# Side-chain changes in a nanobody designed against a Halapricum GNAT acetyltransferase

## The starting design

The starting design was a 113-residue nanobody (VHH) that had no reliably defined position on its target, a GNAT-family acetyltransferase from Halapricum. The target sequence may represent a single domain of that protein. All structures and outcomes described here were computed, and none was tested by experiment.

Target sequence: MTVREIRADDRDRLREIQQAVLSDPSPSVLAAALDGPLFGLVAEDSGAVVGYLLAVIGETRTYVPELAVAADTQRRGHGSALLAAAIDRLCERSVRTVRLTTRADDPAARAFYEQQGFESVERIPDHYDDADGVVYERRIDG

Starting nanobody: DVQLVESGGGLVQPGGSLRLSCAASESLFSALESAWYRQGPGEQRELVAVIRFDGSIKYADSVKGRFTISRDNAKNMVYLLMSNLRPEDTAVYYCNRYLIGPWGQGTQVTVSS

Co-folded model of the target and the binder:
């Protein structure tokens, strides 16, 4: 399993993963990572792209708008590997916190982020069309 | 880091209008999802309006037809035009883009007869 930076030729595969696995996909955010300014990582397993992570990196703070792993390869540690690689890259840049938002009614996603050292810091009523959002934060030393 | 500055609040009579502004310090965020939230006395912060990356918009039911969110990507600005204001719209209003940082000071809107 390998984690690498996103490339433009990942487009079709990443769109396929996004559409298949995310409840609240953002094609425009993925396009921003493929075509220019956003940071993105891709997980490969046996030569196949199986997941990705997108990040908006500020000076001391980072937001992860999407993290997705293909359904047939979930629970093989690809999500953890993507997060670990992102955190290693952020430690090299004085970043101190990472944030993300997930659905309050998605216990699997919440459990995953909590296992990765994130803590819930705020609940936003009706953040999604049909659900509250929960903001998660992990502090890092960089 | 991105800095988000809210302005345009004030005291207004019922039925009045205000235009709130949100300035961001970095142009990268002009293409990202932007939203307005509000917090009334003793309440949780709630979503008021969001303009998504593709330009699609969602409003809270309580403000539909009265509030309009818009953006100017060239100026890196997001706006909330509030019309036909009611006392229950009294709150501190905050903008945020992807909830990337701590909430700012916000801008107070007070609707009082």
């Amino acid at each position: 399993m390998t984690v690498r930076e996103i490339r433009a030729d990942d487009r079709d595969r990443l769109r396929e993963i996004q559409q298949a696995v995310l409840s609240d996909p953002s094609p425009s955010v993925l396009a921003a990572a493929l075509d220019g300014p956003l940071f993105g990582l891709v997980a490969e397993d046996s030569g196949a792209v199986v997941g990705y992570l997108l990040a908006v990196i500020g000076e001391t703070r980072t937001y992860v708008p999407e993290l997705a792993v293909a359904a047939d390869t979930q629970r093989r540690g690809h999500g953890s590997a993507l997060l670990a690689a992102a955190i290693d890259r952020l430690c090299e840049r004085s970043v101190r916190t990472v944030r993300l938002t997930t659905r309050a009614d998605d216990p699997a996603a919440r459990a995953f982020y909590e296992q990765q050292g994130f803590e819930s810091v705020e609940r936003i009523p009706d953040h999604y069309d049909d659900a509250d959002g929960v903001v998660y934060e992990r502090r890092i030393d960089g | 880091d991105v800095q988000l500055v809210e302005s345009g609040g004030g005291l207004v009579q019922p039925g009045g209008s205000l235009r709130l502004s949100c300035a961001a310090s970095e142009s990268l965020f002009s293409a990202l999802e932007s939203a307005w939230y509000r917090q009334g006395p003793g309440e949780q912060r709630e979503l008021v309006a969001v303009i998504r990356f593709d330009g699609s918009i969602k409003y809270a039911d309580s403000v539909k037809g009265r509030f309009t969110i818009s953006r100017d990507n060239a100026k890196n600005m997001v706006y909330l035009l509030m019309s036909n204001l009611r006392p229950e719209d009294t709150a501190v209003y905050y903008c945020n883009r992807y909830l990337i940082g701590p909430w700012g000071q916000g801008t107070q809107v007070t609707v009082s007869s």

Residues were numbered sequentially along each chain, not by an antibody numbering scheme. Each step applied one or more changes to the best design so far, called the template, and was compared with it. Changes always refer to the binder.

## The CDR loops

In step 1, F29Q in CDR1 left the modelled interaction about the same. The change exchanged an aromatic ring for a polar amide, and the new glutamine only grazed target I57. So marginal a contact apparently offered little, and the starting design remained the template.

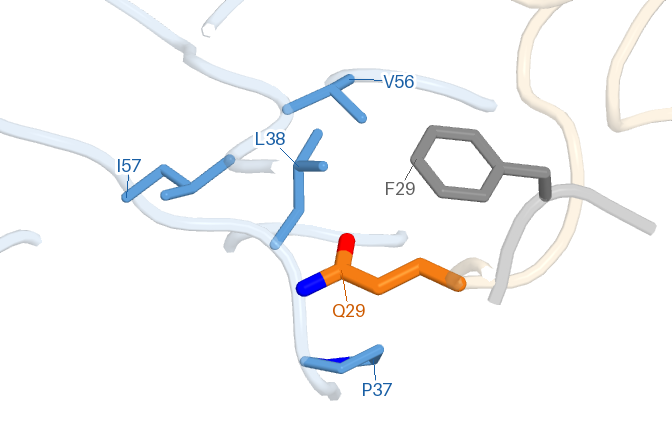
Close-up of F29Q with target P37, L38, V56 and I57, showing the old side chain in gray, the new one in orange and the target's residues in blue. These views use one predicted model apiece and draw its polar contacts as dashes; the text goes by what most predictions agree on, which may be fewer bonds.

Step 2, L32F/D54F/Y98F, came out behind in the prediction. It placed a phenylalanine in each of the three CDRs, enlarging a leucine, removing a negative charge and taking the hydroxyl off a tyrosine. The binder still lacked a dependable placement, so no contact explained the decline, and the changes were dropped.

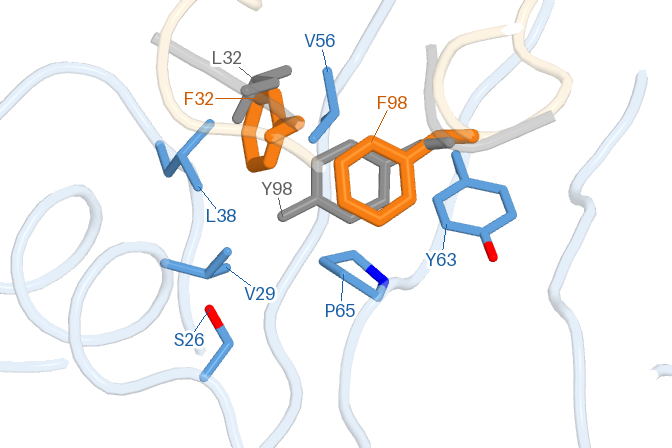
Close-up of Y98F and L32F with target S26, V29, L38, V56, Y63 and P65.

With Y98S/L99Q in step 3, the modelled interaction got weaker. Two neighbouring CDR3 residues, one aromatic and one aliphatic, became polar. No settled binding mode emerged, and the loss could not be assigned to either change. The template was retained.

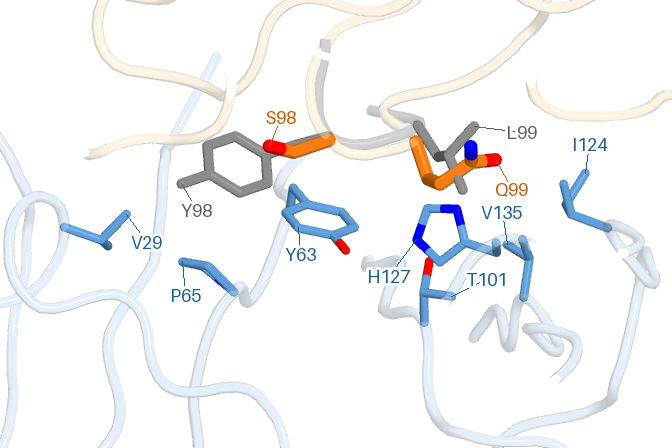
Close-up of L99Q and Y98S with target V29, Y63, P65, T101, I124, H127 and V135.

Step 4 introduced L28I in CDR1 and finished level with the template in the prediction. Isoleucine matches leucine in size and hydrophobicity but branches closer to the backbone. The binder's position stayed uncertain, and the change was not kept.

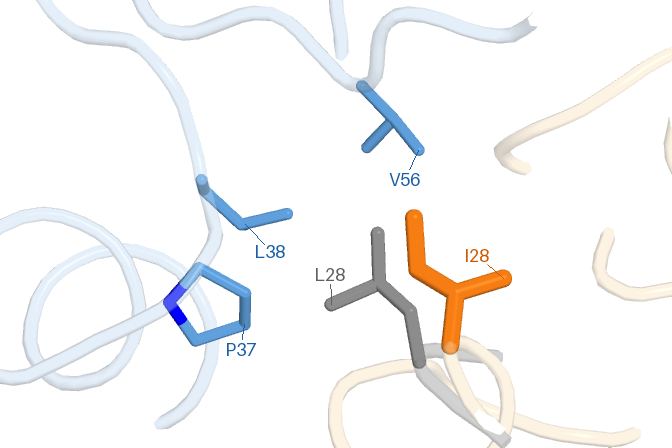
Close-up of L28I with target P37, L38 and V56.

D54F/Y98H/G101S, in step 5, weakened the modelled interaction. CDR2 traded a carboxylate for a hydrophobic ring, while CDR3 received a smaller, more polar ring and lost a flexible glycine. This step shared D54F with step 2, but other changes accompanied it both times, and there were no reliable contacts to implicate it. The set was discarded.

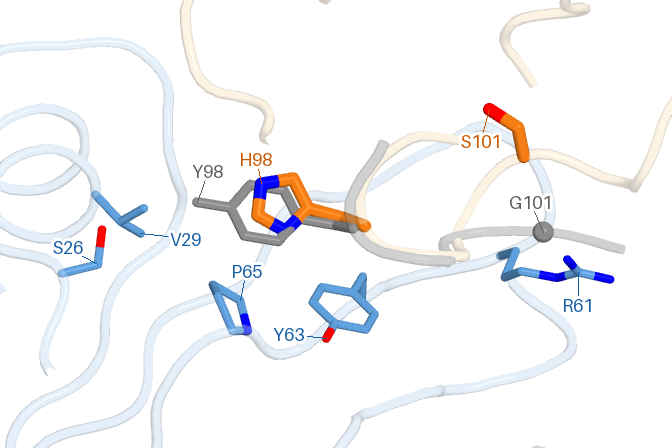
Close-up of Y98H and G101S with target S26, V29, R61, Y63 and P65.

In step 6, F29L made no appreciable difference to the prediction. Leucine kept this CDR1 position hydrophobic while removing its ring, and the binder again found no definite site. On the starting template, then, phenylalanine, glutamine and leucine fared about equally at position 29, and the phenylalanine stayed.

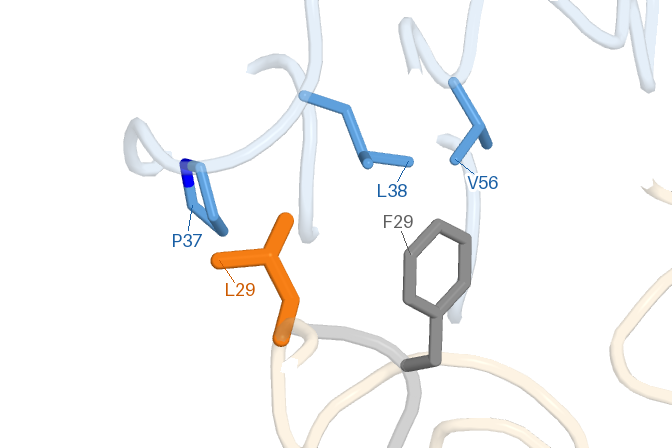
Close-up of F29L with target P37, L38 and V56.

## The tip of CDR2

Step 7, D54N, left the modelled interaction essentially unchanged. Asparagine preserved the approximate shape of the aspartate without its charge. The docking remained unresolved, which suggested that this charge alone was not the obstacle. The change was not carried forward.

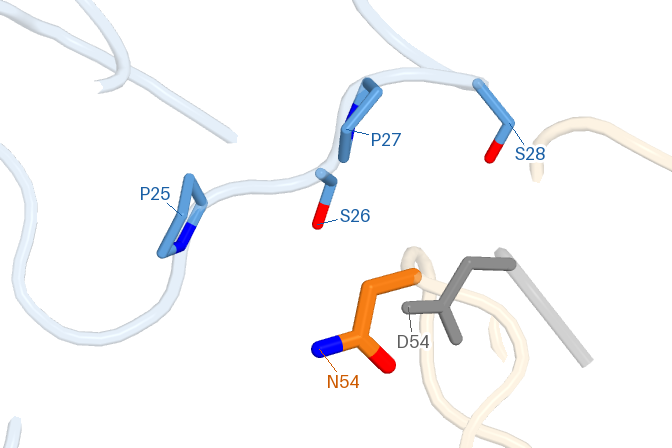
Close-up of D54N with target P25, S26, P27 and S28, with the old binder laid onto the new pose.

F53S came out ahead in the prediction in step 8. With phenylalanine at this CDR2 position, the binder had had no well-defined placement. With serine it acquired one, in which binder S53 hydrogen-bonded through both its backbone and its side chain to target S28, a helical residue. The small hydroxyl side chain probably let the loop approach a polar spot where a bulky ring fitted poorly. Since the change was made alone, the gain could be credited to it, and the F53S design became the template.

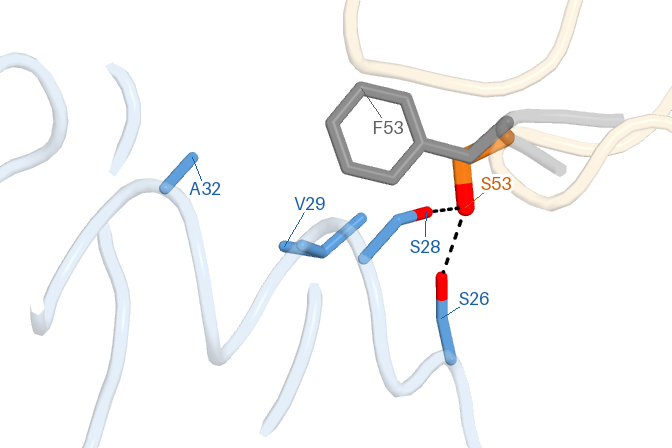
Close-up of F53S with target S26, S28, V29 and A32.

## Contacts with the target's strands and the D126–D129 loop

In step 9, L32G/L99Y made the modelled interaction much weaker. In the template, binder L32 of CDR1 had packed against target V29 and V56, and binder L99 of CDR3 had rested on the strand residue Y63 of the target. After the changes the binder no longer held a defined position. Glycine removed the side chain that had met the valines, and tyrosine may have been too large for the space beside target Y63. Either could have caused the loss, and both leucines were retained.

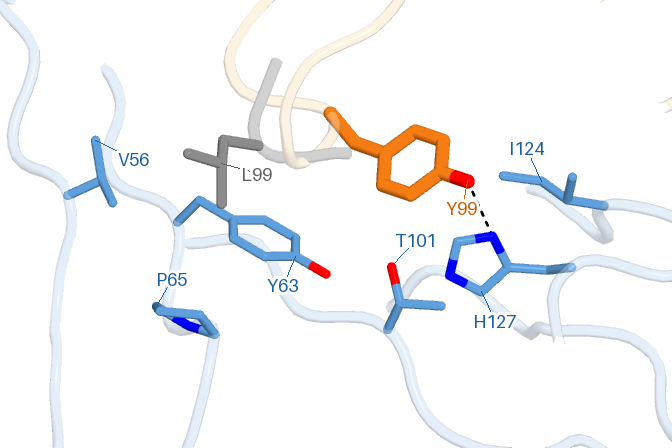
Close-up of L99Y with target V56, Y63, P65, T101, I124 and H127.

Step 10, G101L in CDR3, came out neither ahead nor behind in the prediction. The glycine had only brushed target R61 and R99, and the leucine made no consistent contact. Elsewhere, binder I100 gained packing against target V56, while the salt bridge between binder D1 and target R61 disappeared. The gain and the loss may have offset each other. The template stayed as it was.

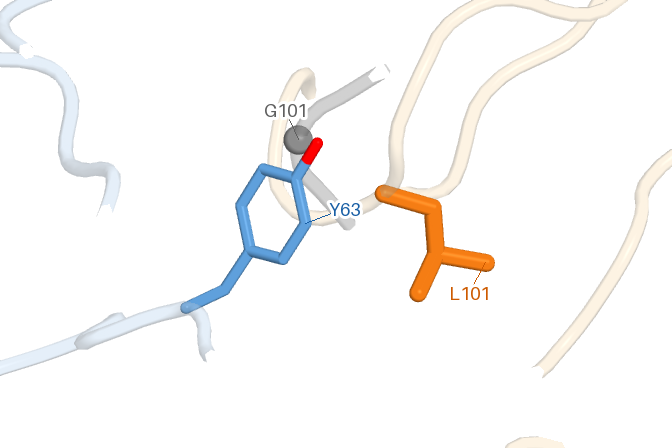
Close-up of G101L with target Y63, with the old binder laid onto the new pose.

The modelled interaction got weaker with K58D in step 11. This CDR2 lysine had hydrogen-bonded to the backbone of target D126 and Y128 and had lain against target D129. With aspartate in its place, the binder's placement became uncertain. The shorter side chain could not donate hydrogen bonds as lysine did, and it brought a negative charge toward a loop that already carried aspartates. Lost bonding and repulsion were both plausible causes, and the lysine was kept.

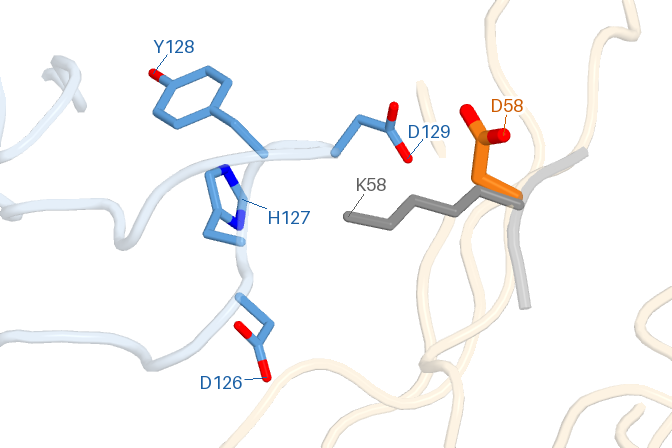
Close-up of K58D with target D126, H127, Y128 and D129.

Step 12 combined D54G/L99M and fell behind the template in the prediction. Binder D54 had made only glancing contact with target S28, whereas binder L99 had packed against target Y63. The variant lost the defined binding mode. Methionine is hydrophobic but unbranched and more flexible than leucine, so it may have seated less well; glycine may also have loosened CDR2 next to binder S53. The effects could not be separated, and neither change was adopted.

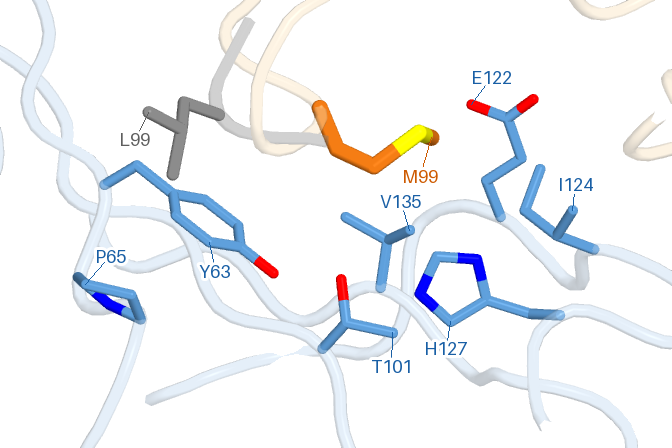
Close-up of L99M with target Y63, P65, T101, E122, I124, H127 and V135.

## CDR1, CDR3 and the framework face

In step 13, F29Y/E33Q/I100D came out far ahead in the prediction. In CDR1, binder F29 had packed against target V56, but the tyrosine held no steady contact. In CDR3, binder I100 had lightly touched target R61, and the aspartate likewise had no lasting partner. The direct gain appeared at CDR1 position 33, where the glutamate had made no regular contact and the glutamine hydrogen-bonded to the backbone of target H127.

The surrounding contacts shifted as well. Binder framework residue Y37 packed against target P125 and hydrogen-bonded to its backbone, and binder R52 bonded to the backbone of target H127. Binder K58 gave up its bonds to the backbone of target D126 and Y128. Replacing a carboxylate with a neutral amide, which can donate hydrogen bonds, may have let the binder settle against this acidic loop. No variant isolated E33Q, however, so the credit belonged to the whole set, which formed the new template.

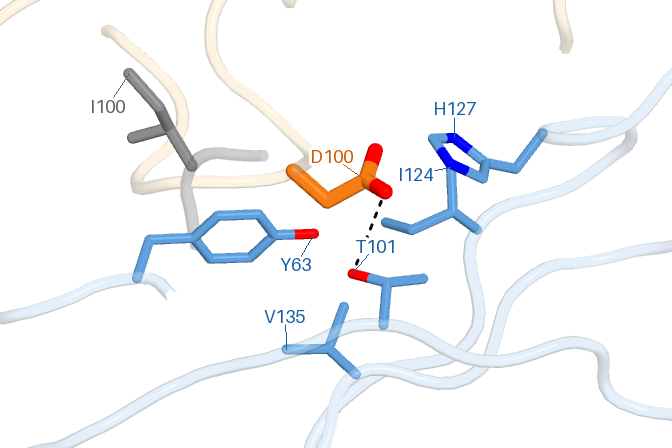
Close-up of I100D with target Y63, T101, I124, H127 and V135, with the old binder laid onto the new pose.

Y98S/G101A, in step 14, made the modelled interaction stronger. Binder Y98 had packed against target Y63, and the serine had no persistent contact. The alanine just reached target R61, where the glycine had lacked a steady partner. These contacts did not by themselves explain the gain, but binder L99 now also packed against target T101. Removing the ring and restricting the backbone may have allowed CDR3 to lie better on the strands. Y98S had come out behind in step 3, with L99Q and on a different template, so serine could not be called favorable in every setting. Both changes entered the template.

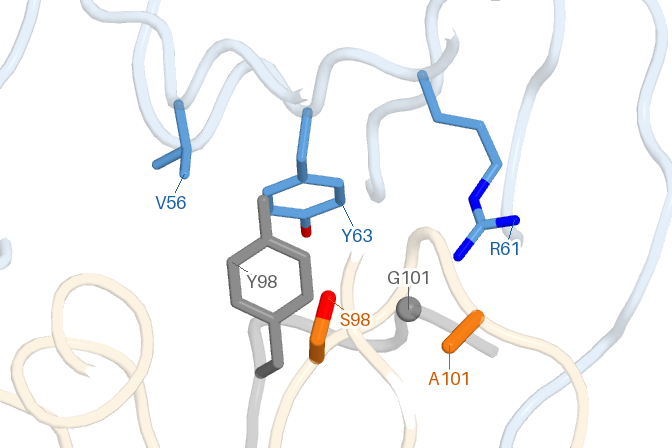
Close-up of Y98S and G101A with target V56, R61 and Y63.

## CDR1 and the CDR2 face

Step 15, Y29F/R52H/D54T, came out far behind in the prediction. Binder Y29, which by then packed against target V56, gave way to a phenylalanine that lay on target P37 and L38 instead. Binder R52 had hydrogen-bonded to the backbone of target H127, packed against target Y128 and D129, and formed a salt bridge with that aspartate. Histidine, shorter and largely uncharged, kept only the packing. The threonine skimmed target P25, where binder D54 had had no stable contact.

Binder S53 also lost a hydrogen bond to target S26, and binder L99 lost its packing against target T101. The missing arginine interactions offered the most direct explanation, although R52H was not tested alone. The template was retained.

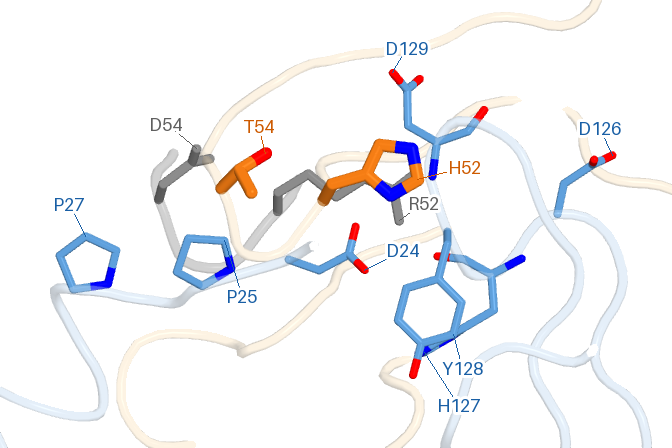
Close-up of R52H and D54T with target D24, P25, P27, D126, H127, Y128 and D129.

## The complete interface

The best design overall was that of step 14, which carried F29Y/E33Q/F53S/Y98S/I100D/G101A. It came out far ahead of the starting design in the prediction, and its interface was modelled with moderate confidence.

Final nanobody: DVQLVESGGGLVQPGGSLRLSCAASESLYSALQSAWYRQGPGEQRELVAVIRSDGSIKYADSVKGRFTISRDNAKNMVYLLMSNLRPEDTAVYYCNRSLDAPWGQGTQVTVSS

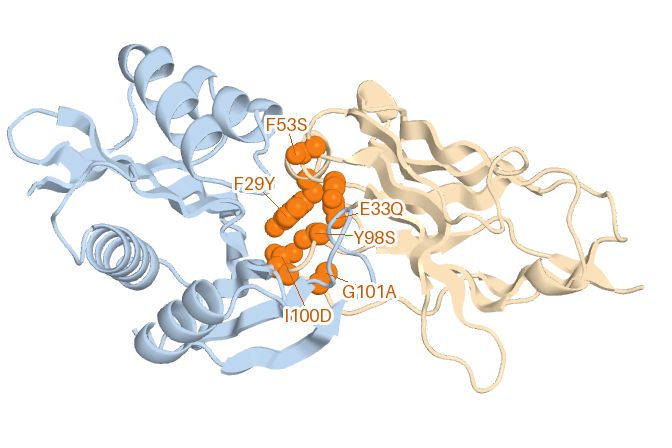
The whole final complex, with the target in pale blue, the binder in pale orange and the side chains that differ from the start as orange spheres.

## What the predictions favored at this site

Along the target's acidic P125–D129 loop, the predictions favored hydrogen-bond donors and positive charge. Binder Q33 bonded to the backbone and side chain of target H127, binder R52 engaged the H127 backbone and paired with target D129, and binder K58 bonded to the D129 backbone. Beside the target helix, a small polar residue was preferred at binder position 53, where serine bonded to target S26 and S28.

The target's strands were met mainly by nonpolar surfaces. Binder Y29 packed against target V56, and binder L99 against target Y63, T101 and the nearby H127. The binder's framework extended this contact, with Y37 on target I124 and P125, L47 on target D126, and W103 on target E122 and I124. Around target R61, binder D1 formed a salt bridge and hydrogen-bonded along target E59–R61, while binder V2 and D100 bonded to R61 through their backbones. Small residues at binder positions 98 and 101 were favored as a pair.

The clearest features to avoid, each tested singly, were a bulky phenylalanine at binder position 53 and a negative charge at position 58. Every variant that replaced binder L32, R52 or L99 also came out behind, though always alongside other changes, so the predictions more tentatively favored keeping the leucines at 32 and 99 and the long, positively charged arginine at 52.